# Reading a Mixed Surface: A Minibinder on a Peptidoglycan Recognition Protein Domain

The target is a peptidoglycan recognition protein family protein from Bacillota. The chemical problem is variety: within one site, a binder meets acidic side chains, loops with exposed backbone, a few small apolar patches, and a stretch carrying lysine and histidine. No single kind of side chain can satisfy all of that. Both the structures and the outcomes here come from computation; nobody has yet checked any of these effects at the bench.

Target sequence: MLKQQLINSSKYDVKCPYEMNPEGICIHNTANDASAQNERDNVNREDNNAEVSFHIAIDDIESIQLIPFNRNTWHAGDGGSGQGNRRYISIEICYSKSGGDRLNKVEAMAARVAAKLLKDYGWGIDKVKAHRDFSNKNCPHRTDMNNLKQMIQSKLNG

Starting binder, a 64-residue helical minibinder: QDYREQLEGKSPDELIAMFKEAVEQADEDFIAAFWDFVNDIPDKAIRRRLFRAMMPEGQQFFPY

This is the structural model for those sequences.
């Protein structure tokens, strides 16, 4: 279940300043072991002025949408006009520093969320991308994109 | 701190050049200090310019 807990609208000028018509989904690993709630709260901090943001954080107990899908996020490392940053819904898979069974649960949750989004937008699996598809970063570093896409496709078929 | 003193008073172009050098040298402590410095700059337009210059080249040093 995707829970909406949007950041304060006062943060939009920094965290999501541009309108967006989504073209697909971009998958990330947080590379830390903070919860989805902590990731959302960190983006929402009054003193966090960085151009780093994402639409959805997923952990082993919940999935949180923190930025509306009709606004960009700063997730893909491809700059102010980058296609990843300006066109793709960004999903952060939490607990991806330590990995293990918890990460497996997070990845299963992420597959369900991604499949729902693909259905909602009428997209196929070709619209699921990784951070590394948009810029030079090894991200996701733990999540195998082929395995994740297989899980997503299975849920699209079910 | 010594890092903040090095960064204060620099123009955006000077800061970008210093950041690029820090990335080339993989100076992780300076890169982290640089991030905190830019985050605290009051002028939104300057912060935006600097973060956008930093992220493509420096993203390997940050989460996400």

Binder helix 3 brings Trp35 to target Ala50 and Val52, and Asn39 to the backbone of the target's 47–50 loop. Helix 4 carries Lys44, Arg47, Phe51, Arg52 and Gln59 across the site. The C-terminal tail ends in Tyr64, which lies among target Thr30, Glu39, Val52, Phe54 and Glu92. This design is our first baseline, and each step is compared with the baseline of its moment.

## Step 1: Asn39Thr and Arg52His

These two replacements fall on helices 3 and 4 of the binder. Together they are predicted to be strongly damaging, and the baseline stays. Asn39's side chain hydrogen-bonds to the backbone of target Asp47, Asn49 and Ala50, while Arg52 forms a salt bridge with target Glu51. The model finds no dependable placement for the variant, so its new contacts can't be read. Threonine's shorter side chain probably serves the loop less well, but the pair can't be separated.

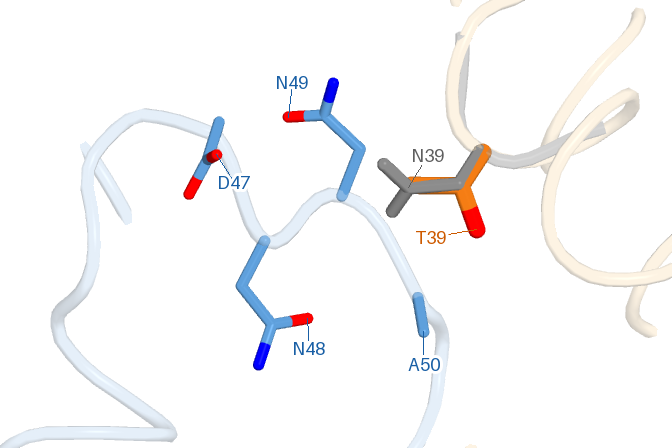
Asn39Thr laid onto the earlier pose, old side chain gray, new one orange, and target Asp47, Asn48, Asn49 and Ala50 blue. Each close-up shows one of several predicted models, with close polar atoms joined by dashes; the discussion ignores those that don't recur across predictions.

## Step 2: Val38Ala and Met54Ile

Now Val38 on helix 3 becomes alanine and Met54 on helix 4 becomes isoleucine. The predicted effect is positive, and both replacements enter the baseline. Neither position has a steady target contact before or after, and Gln60 even loses its hydrogen bond to the backbone of target Asn136. The contacts therefore don't explain the gain. An effect within the binder itself is possible, but unproven.

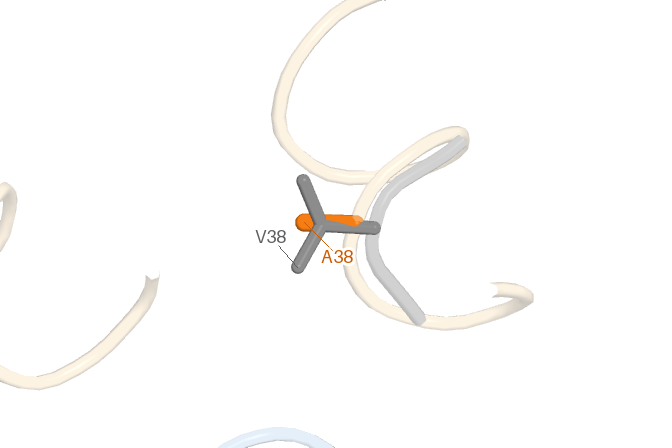
Close-up of Val38Ala, with no target residue near enough to be drawn.

## Step 3: Trp35Met, Arg47His and Arg52Phe

Three interface residues change at once, one on helix 3 and two on helix 4. The trio is predicted to diminish binding severely, and is dropped. In the baseline, Trp35 covers target Ala50 and Val52, Arg47 rests on target Asn49, and Arg52 reaches target Tyr18, Glu51 and Trp74. The variant has no reliable pose. Phenylalanine can't form a salt bridge with Glu51, a likely part of the loss, though not one this step isolates.

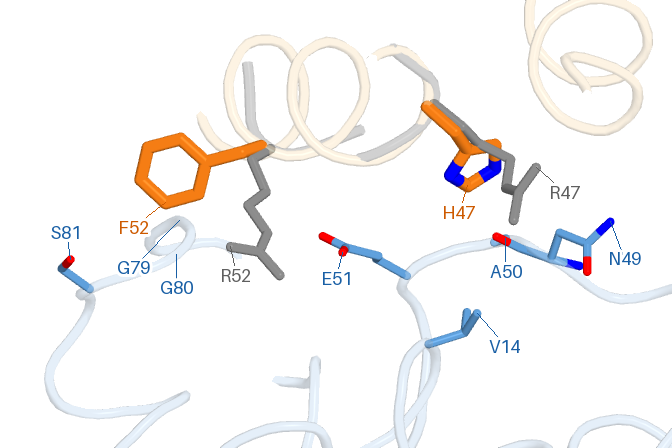
Arg52Phe and Arg47His laid onto the earlier pose, near target Asn49, Ala50, Glu51 and Gly80.

## Step 4: Glu28Lys, Glu57Asp and Gln59Ser

Glu28 on helix 3 and Glu57 on helix 4 touch nothing steadily on the target; Gln59, further along helix 4, does. The combined replacement is predicted to be heavily damaging, so the baseline holds. Gln59 starts with hydrogen bonds to target His131 and Ser135, plus packing against Gly77 and Lys137. Ser59 keeps only faint contacts there, plausibly because it is shorter. Tyr64 also loses its backbone pairing with target Thr30.

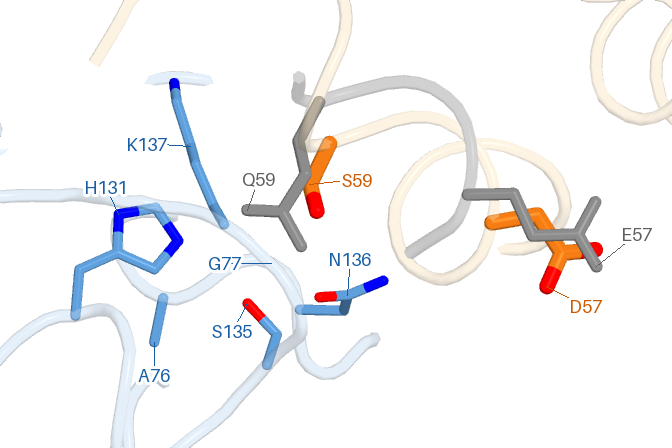
Close-up of Gln59Ser and Glu57Asp, near target Gly77, His131, Ser135 and Lys137.

## Step 5: Gln6Met, Asp27Asn and Gln59Ser

Serine returns at 59, this time beside changes on helix 1 and in a loop. The set is predicted to diminish binding, by a plain rather than a large margin, and is not kept. Positions 6 and 27 have no steady target contact in either version. At 59, the backbone hydrogen bond to target Lys137 survives, while the side chain's bonds to His131 and Ser135 go. That loss may contribute, but the other two replacements remain possible causes.

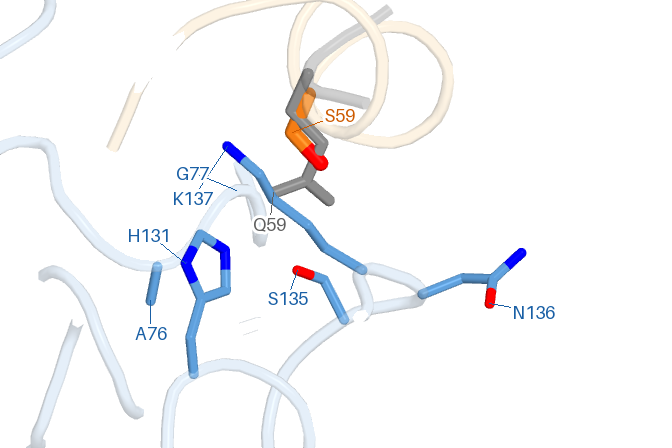
Close-up of Gln59Ser, near target Gly77, His131, Ser135, Asn136 and Lys137.

## Step 6: Arg47Lys, Phe51Leu and Gln60Met

All three replacements lie on helix 4. Their predicted effect is strongly negative, and the baseline is unchanged. Arg47 sits against target Asn49, Phe51 against target Ala50 and Glu51, and Gln60 only grazes target Lys137. No trustworthy pose emerges for the variant. Leucine is apolar but lacks phenylalanine's flat ring, which may matter on this surface; the grouping leaves that open.

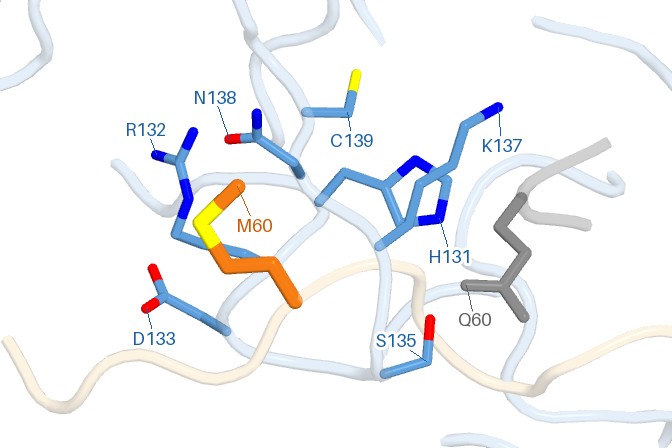
Gln60Met laid onto the earlier pose, near target His131, Ser135, Lys137 and Cys139.

## Step 7: Phe51Ser, Pro56Gly and Gln59Tyr

Helix 4 changes again, with a small polar residue at 51, glycine at 56 and a bulky aromatic at 59. This combination is predicted to be severely damaging and goes no further. Phe51 loses its apolar ring, Pro56 has only a light touch on target Gly77, and Gln59 gives up an amide that bonds to target His131 and Ser135. With the placement itself uncertain, the likeliest reading is that serine can't replace Phe51's apolar surface.

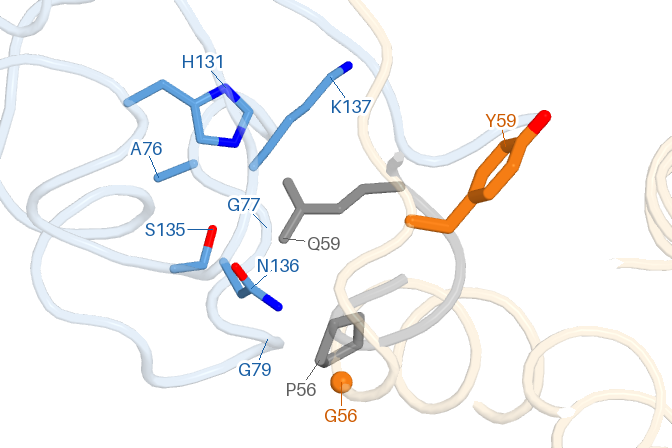
Gln59Tyr and Pro56Gly laid onto the earlier pose, near target Gly77, His131, Ser135 and Lys137.

## Step 8: Glu28Lys and Gln59Ser

This is step 4 without Glu57Asp. The pair is predicted to diminish binding, plainly but less than that trio, and the baseline remains. Ser59 again makes only weak contact with target Ser135, Asn136 and Lys137, and Tyr64 again loses its backbone pairing with Thr30. The comparison isolates Glu57Asp: in this background, it appears to make matters worse, although residue 57 has no steady target contact to explain why.

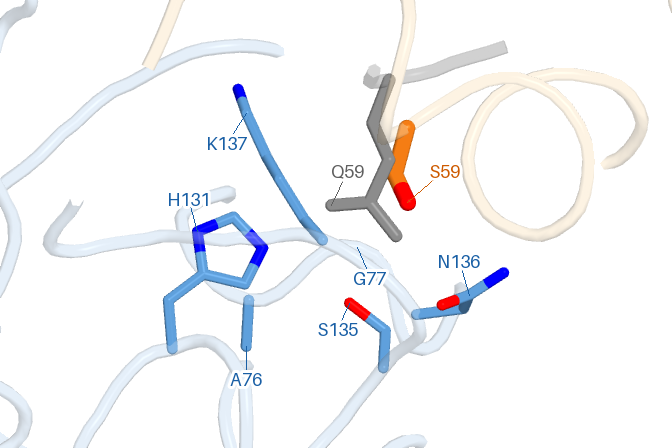
Close-up of Gln59Ser, near target Gly77, His131, Ser135, Asn136 and Lys137.

## Step 9: Gln59Asn and Tyr64His

Here a shorter amide goes in at 59 and a smaller aromatic at the C-terminus. The predicted effect is negative, and neither replacement is carried forward. Asn59 keeps the side-chain hydrogen bonds to target His131 and Ser135 but loses the backbone bond to Lys137. His64 still bonds to Glu39 and adds Glu92, yet gives up packing on Glu39 and Val52 and the backbone pairing with Thr30. Histidine's smaller ring probably covers less of this pocket. Lys44's salt bridge with target Asp13 disappears too.

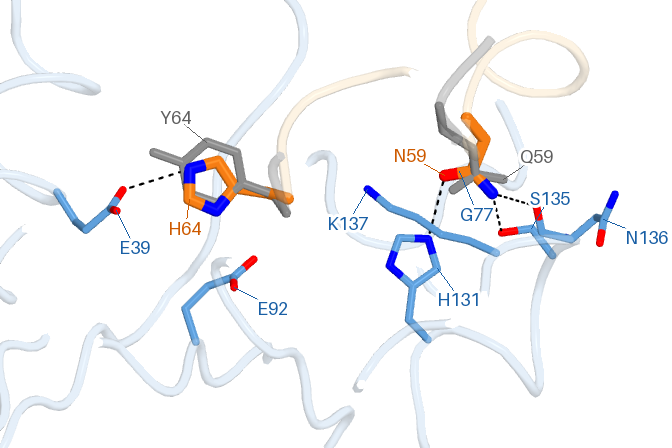
Close-up of Tyr64His and Gln59Asn, near target Glu39, Glu92, His131 and Lys137.

## Step 10: Gln59Gly, Pro63Asn and Tyr64Val

The end of helix 4 and the tail change together. The trio is predicted to be highly damaging, so the baseline stands. Gly59 retains just its backbone bond to target Lys137, and Asn63 grazes the target much as Pro63 did. Val64 packs on Val52 and His75 but loses the contacts with Thr30, Glu39, Phe54 and Glu92. Valine has neither a ring nor a hydroxyl, a reasonable partial explanation. Met55's new packing on Val52 doesn't make up the difference.

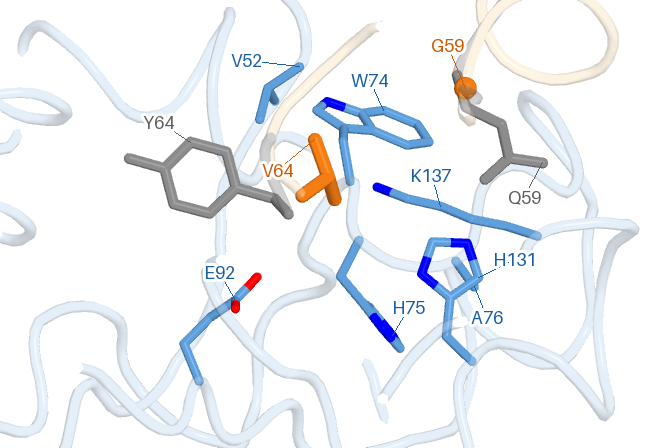
Close-up of Tyr64Val and Gln59Gly, near target Val52, His75, Glu92 and Lys137.

## Step 11: Arg47Gln, Phe62Leu and Tyr64Phe

One replacement is on helix 4 and two are in the tail. Together they are predicted to diminish binding by a large margin, and they are set aside. Tyr64Phe keeps the ring and removes the hydroxyl, and with it the means for a side-chain hydrogen bond to target Glu39. Phe62 meets target Lys137 through its backbone, so its contacts don't show why its side chain would matter. The variant's pose is unreliable, and the blame can't be divided.

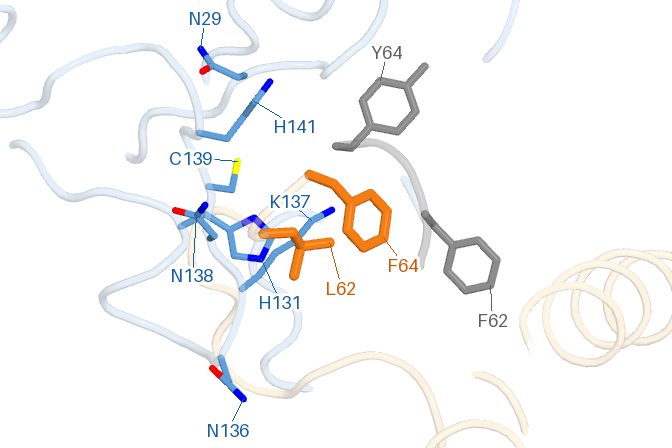
Tyr64Phe and Phe62Leu laid onto the earlier pose, near target Asn29, His131, Lys137 and Cys139.

## Step 12: Phe51Tyr, Pro56Asp and Gln59Gly

Three helix 4 positions change: an aromatic for an aromatic, an acid for proline, and glycine for glutamine. The set is predicted to be damaging, to a plain degree, and the baseline is kept. Tyr51 still packs on target Ala50 and Glu51, so contact there survives. Gly59 has no side chain to reach His131 or Ser135, a likely cost. Nearby, Arg48 gains a salt bridge with target Glu51, while Arg52 loses its packing on Glu51 and its bond to Tyr18.

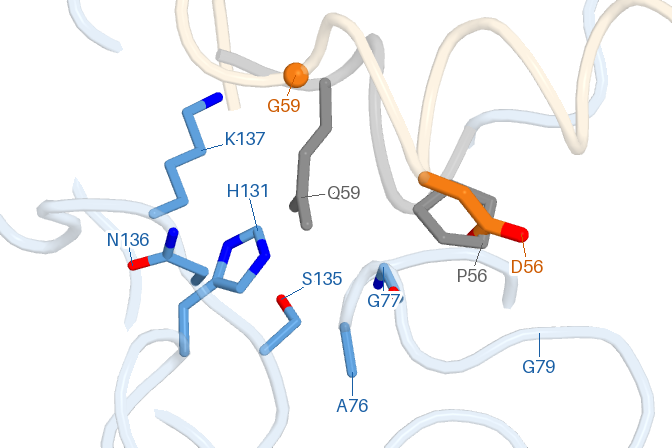
Close-up of Gln59Gly and Pro56Asp, near target Gly77, His131, Ser135 and Lys137.

## Step 13: Phe51Tyr, Arg52Asp and Phe62Gln

Tyrosine comes back at 51, joined by a charge reversal at 52 and a polar residue at 62. The predicted effect is strongly negative, and the baseline doesn't move. Arg52 pairs with target Glu51; aspartate would put a negative charge beside another one. Repulsion is a sensible inference, though the model offers no settled pose and all three replacements share the result.

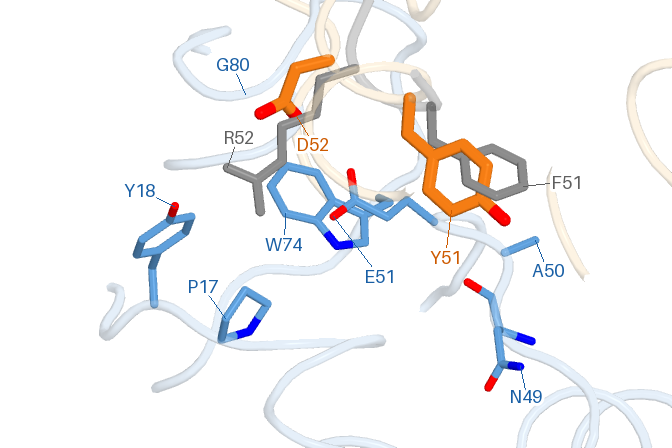
Arg52Asp and Phe51Tyr laid onto the earlier pose, near target Tyr18, Ala50, Glu51 and Trp74.

## Step 14: Arg48Ile and Gln60Ser

Both replacements are on helix 4. The pair is predicted to be severely damaging and is left behind. Arg48 forms a salt bridge with target Asp13 in the baseline, and Gln60 makes slight contact with target Lys137. Isoleucine carries no charge to answer Asp13, which may be much of the story, but the variant's placement is too uncertain to confirm it.

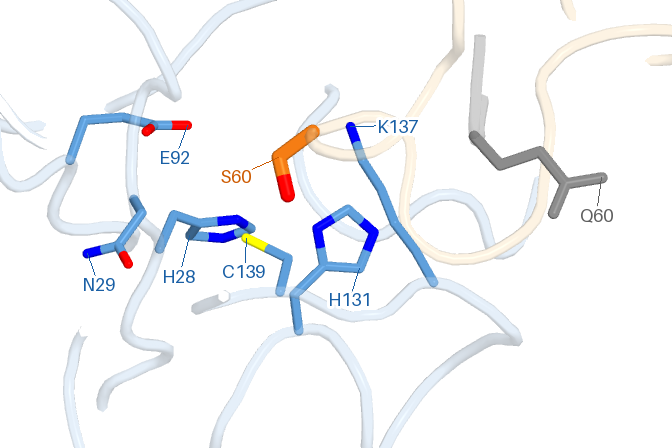
Gln60Ser laid onto the earlier pose, near target His28, Glu92, His131 and Lys137.

## Step 15: Asn39Glu and Phe51Tyr

Position 39 on helix 3 is tested again, now with an acid, alongside tyrosine at 51. This pair is predicted to diminish binding sharply, and the baseline persists. Asn39's amide bonds to the backbone of target Asp47, Asn49 and Ala50. Glutamate brings a negative charge close to Asp47, a probable penalty. The pose is again unreliable, and Phe51Tyr can't be excluded as a contributor.

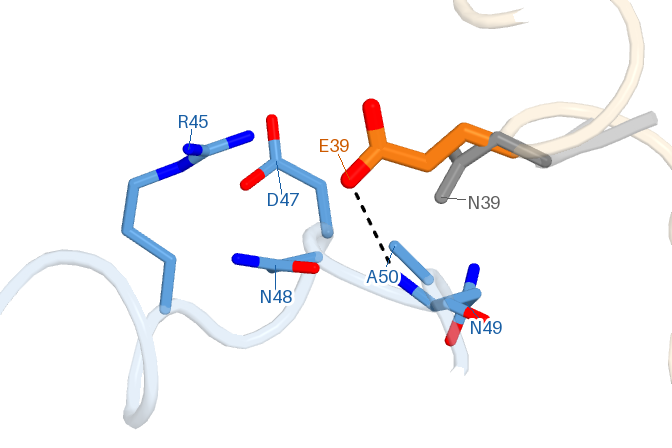
Close-up of Asn39Glu, near target Arg45, Asp47, Asn48, Asn49 and Ala50.

## Step 16: Arg47Val and Arg52Tyr

Two helix 4 arginines give way to an apolar residue and an aromatic one. The predicted effect is strongly negative, and neither is adopted. Arg47 lies on target Asn49, and Arg52 bonds to Tyr18 and Glu51 while packing on Trp74. Tyrosine can pack and hydrogen-bond but can't supply the positive charge facing Glu51. That fits the loss, without proving which replacement causes it.

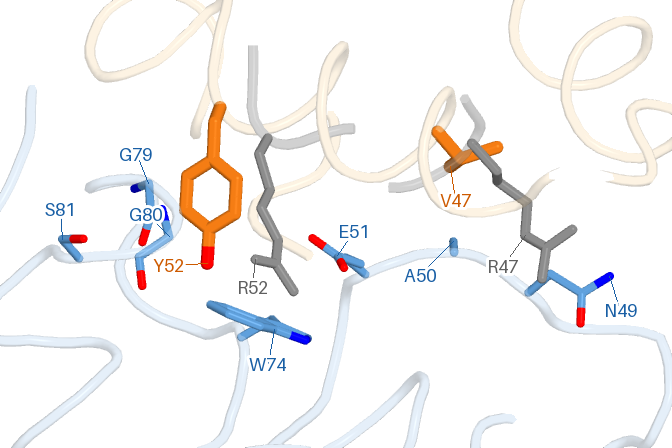
Arg52Tyr and Arg47Val laid onto the earlier pose, near target Asn49, Glu51, Trp74 and Gly80.

## Step 17: Arg47Ala and Arg52Lys

The same two positions change, but lysine preserves the charge at 52. Even so, the pair is predicted to be severely damaging, and the baseline survives. Lysine lacks arginine's broad, flat charged group, so charge alone may not be enough beside target Tyr18, Glu51 and Trp74. Arg47Ala also removes most of the side chain resting on Asn49, and this step can't tell the two apart.

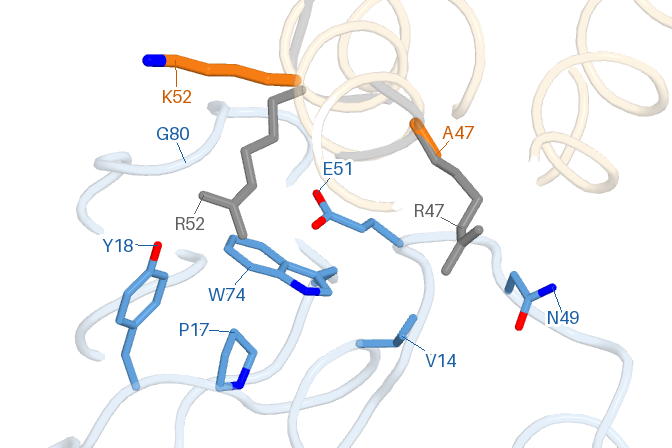
Arg52Lys and Arg47Ala laid onto the earlier pose, near target Tyr18, Asn49, Glu51 and Trp74.

## Step 18: Ile41His, Pro56Arg and Gln59Ser

A loop residue becomes histidine, and helix 4 takes arginine at 56 and serine at 59. The trio is predicted to boost binding, by a plain margin, and becomes the new baseline. Neither His41 nor Arg56 has a steady target contact. Ser59 loses the bonds to target His131 and Ser135 but keeps its backbone bond to, and packing on, Lys137. Elsewhere, Met55 packs on Gly77, Pro63 packs on Asn32, and Tyr64's backbone bonds to His131, while Arg52 lets go of Tyr18 and Trp74. These shifts may help, but no single replacement earns the credit.

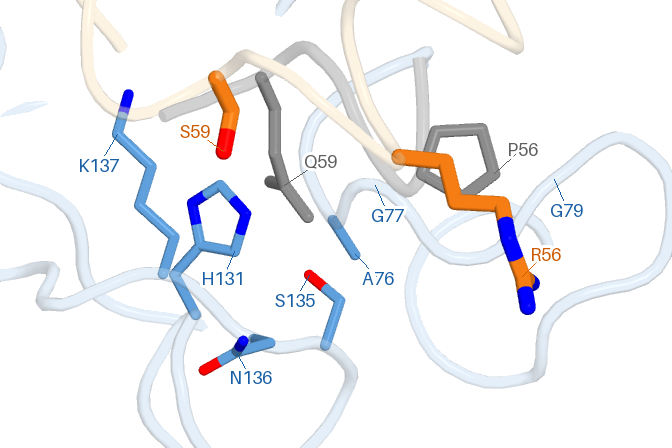
Close-up of Gln59Ser and Pro56Arg, near target Gly77, His131, Ser135 and Lys137.

## Step 19: Trp35Val and Arg47Ser

Against the new baseline, Trp35 on helix 3 becomes valine and Arg47 on helix 4 becomes serine. The pair is predicted to be damaging, to a plain degree, and is not retained. Val35 loses steady contact with target Ala50 and Val52, and Ser47 only brushes Asn49. Both new side chains are much smaller, which probably leaves this patch poorly covered.

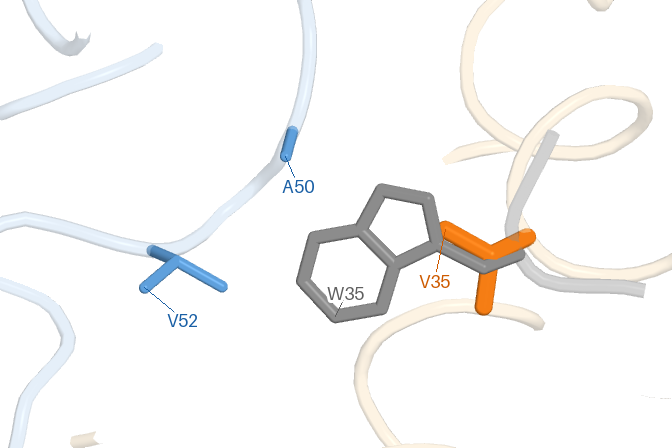
Close-up of Trp35Val, near target Ala50 and Val52.

## The design that stands

The overall best is the baseline from step 18, which carries Val38Ala, Ile41His, Met54Ile, Pro56Arg and Gln59Ser. Its predicted improvement over the starting design is large.

Final binder sequence: QDYREQLEGKSPDELIAMFKEAVEQADEDFIAAFWDFANDHPDKAIRRRLFRAIMREGSQFFPY

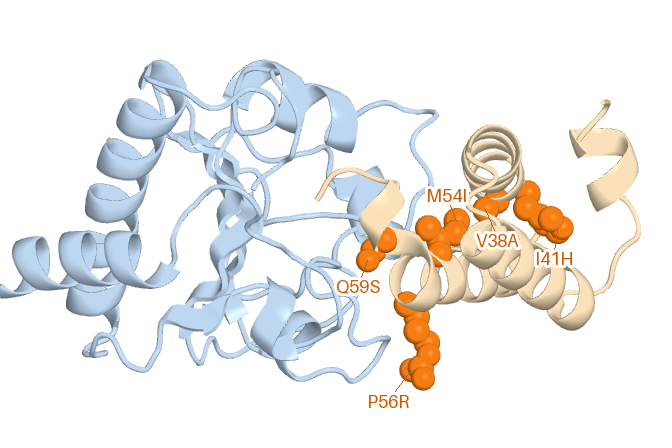
The whole final complex, target pale blue and binder pale orange, with side chains that differ from the start as orange spheres.

## What this target wants from a binder

The predictions favor keeping asparagine at 39, where its side chain bonds to the backbone of the target's 47–50 loop; threonine and glutamate both appear in strongly negative sets. They favor arginine at 52 facing target Glu51, since every substitute tried, even lysine, accompanies a large loss. Arginine at 47, resting on Asn49, looks similarly worth keeping. All of these replacements had companions, so the evidence is consistent rather than clean.

For the apolar patch at target Ala50 and Val52, a large aromatic at 35 is favored over methionine or valine. Position 51 also seems to want a ring: tyrosine can preserve the packing, but no set containing it improves on phenylalanine. Near target Asp13, positive charge at 44 and 48 is the sensible choice, though lysine 44 itself is never replaced.

In the tail, tyrosine at 64 combines a ring for packing with a hydroxyl for hydrogen bonding, and histidine, valine and phenylalanine all come with losses. Phenylalanine at 62 is best left alone, for reasons its contacts don't reveal. Position 59 depends on its company: serine appears in three losing sets and one winning set, so its side-chain bonds to His131 and Ser135 look useful but dispensable.

What to avoid, then, is acid near target Asp47 or Glu51, small side chains where an aromatic covers the apolar patch, and the assumption that residues without contacts don't matter. Val38Ala with Met54Ile is predicted to help without touching the target, and Glu57Asp seems to hurt in the same silent way.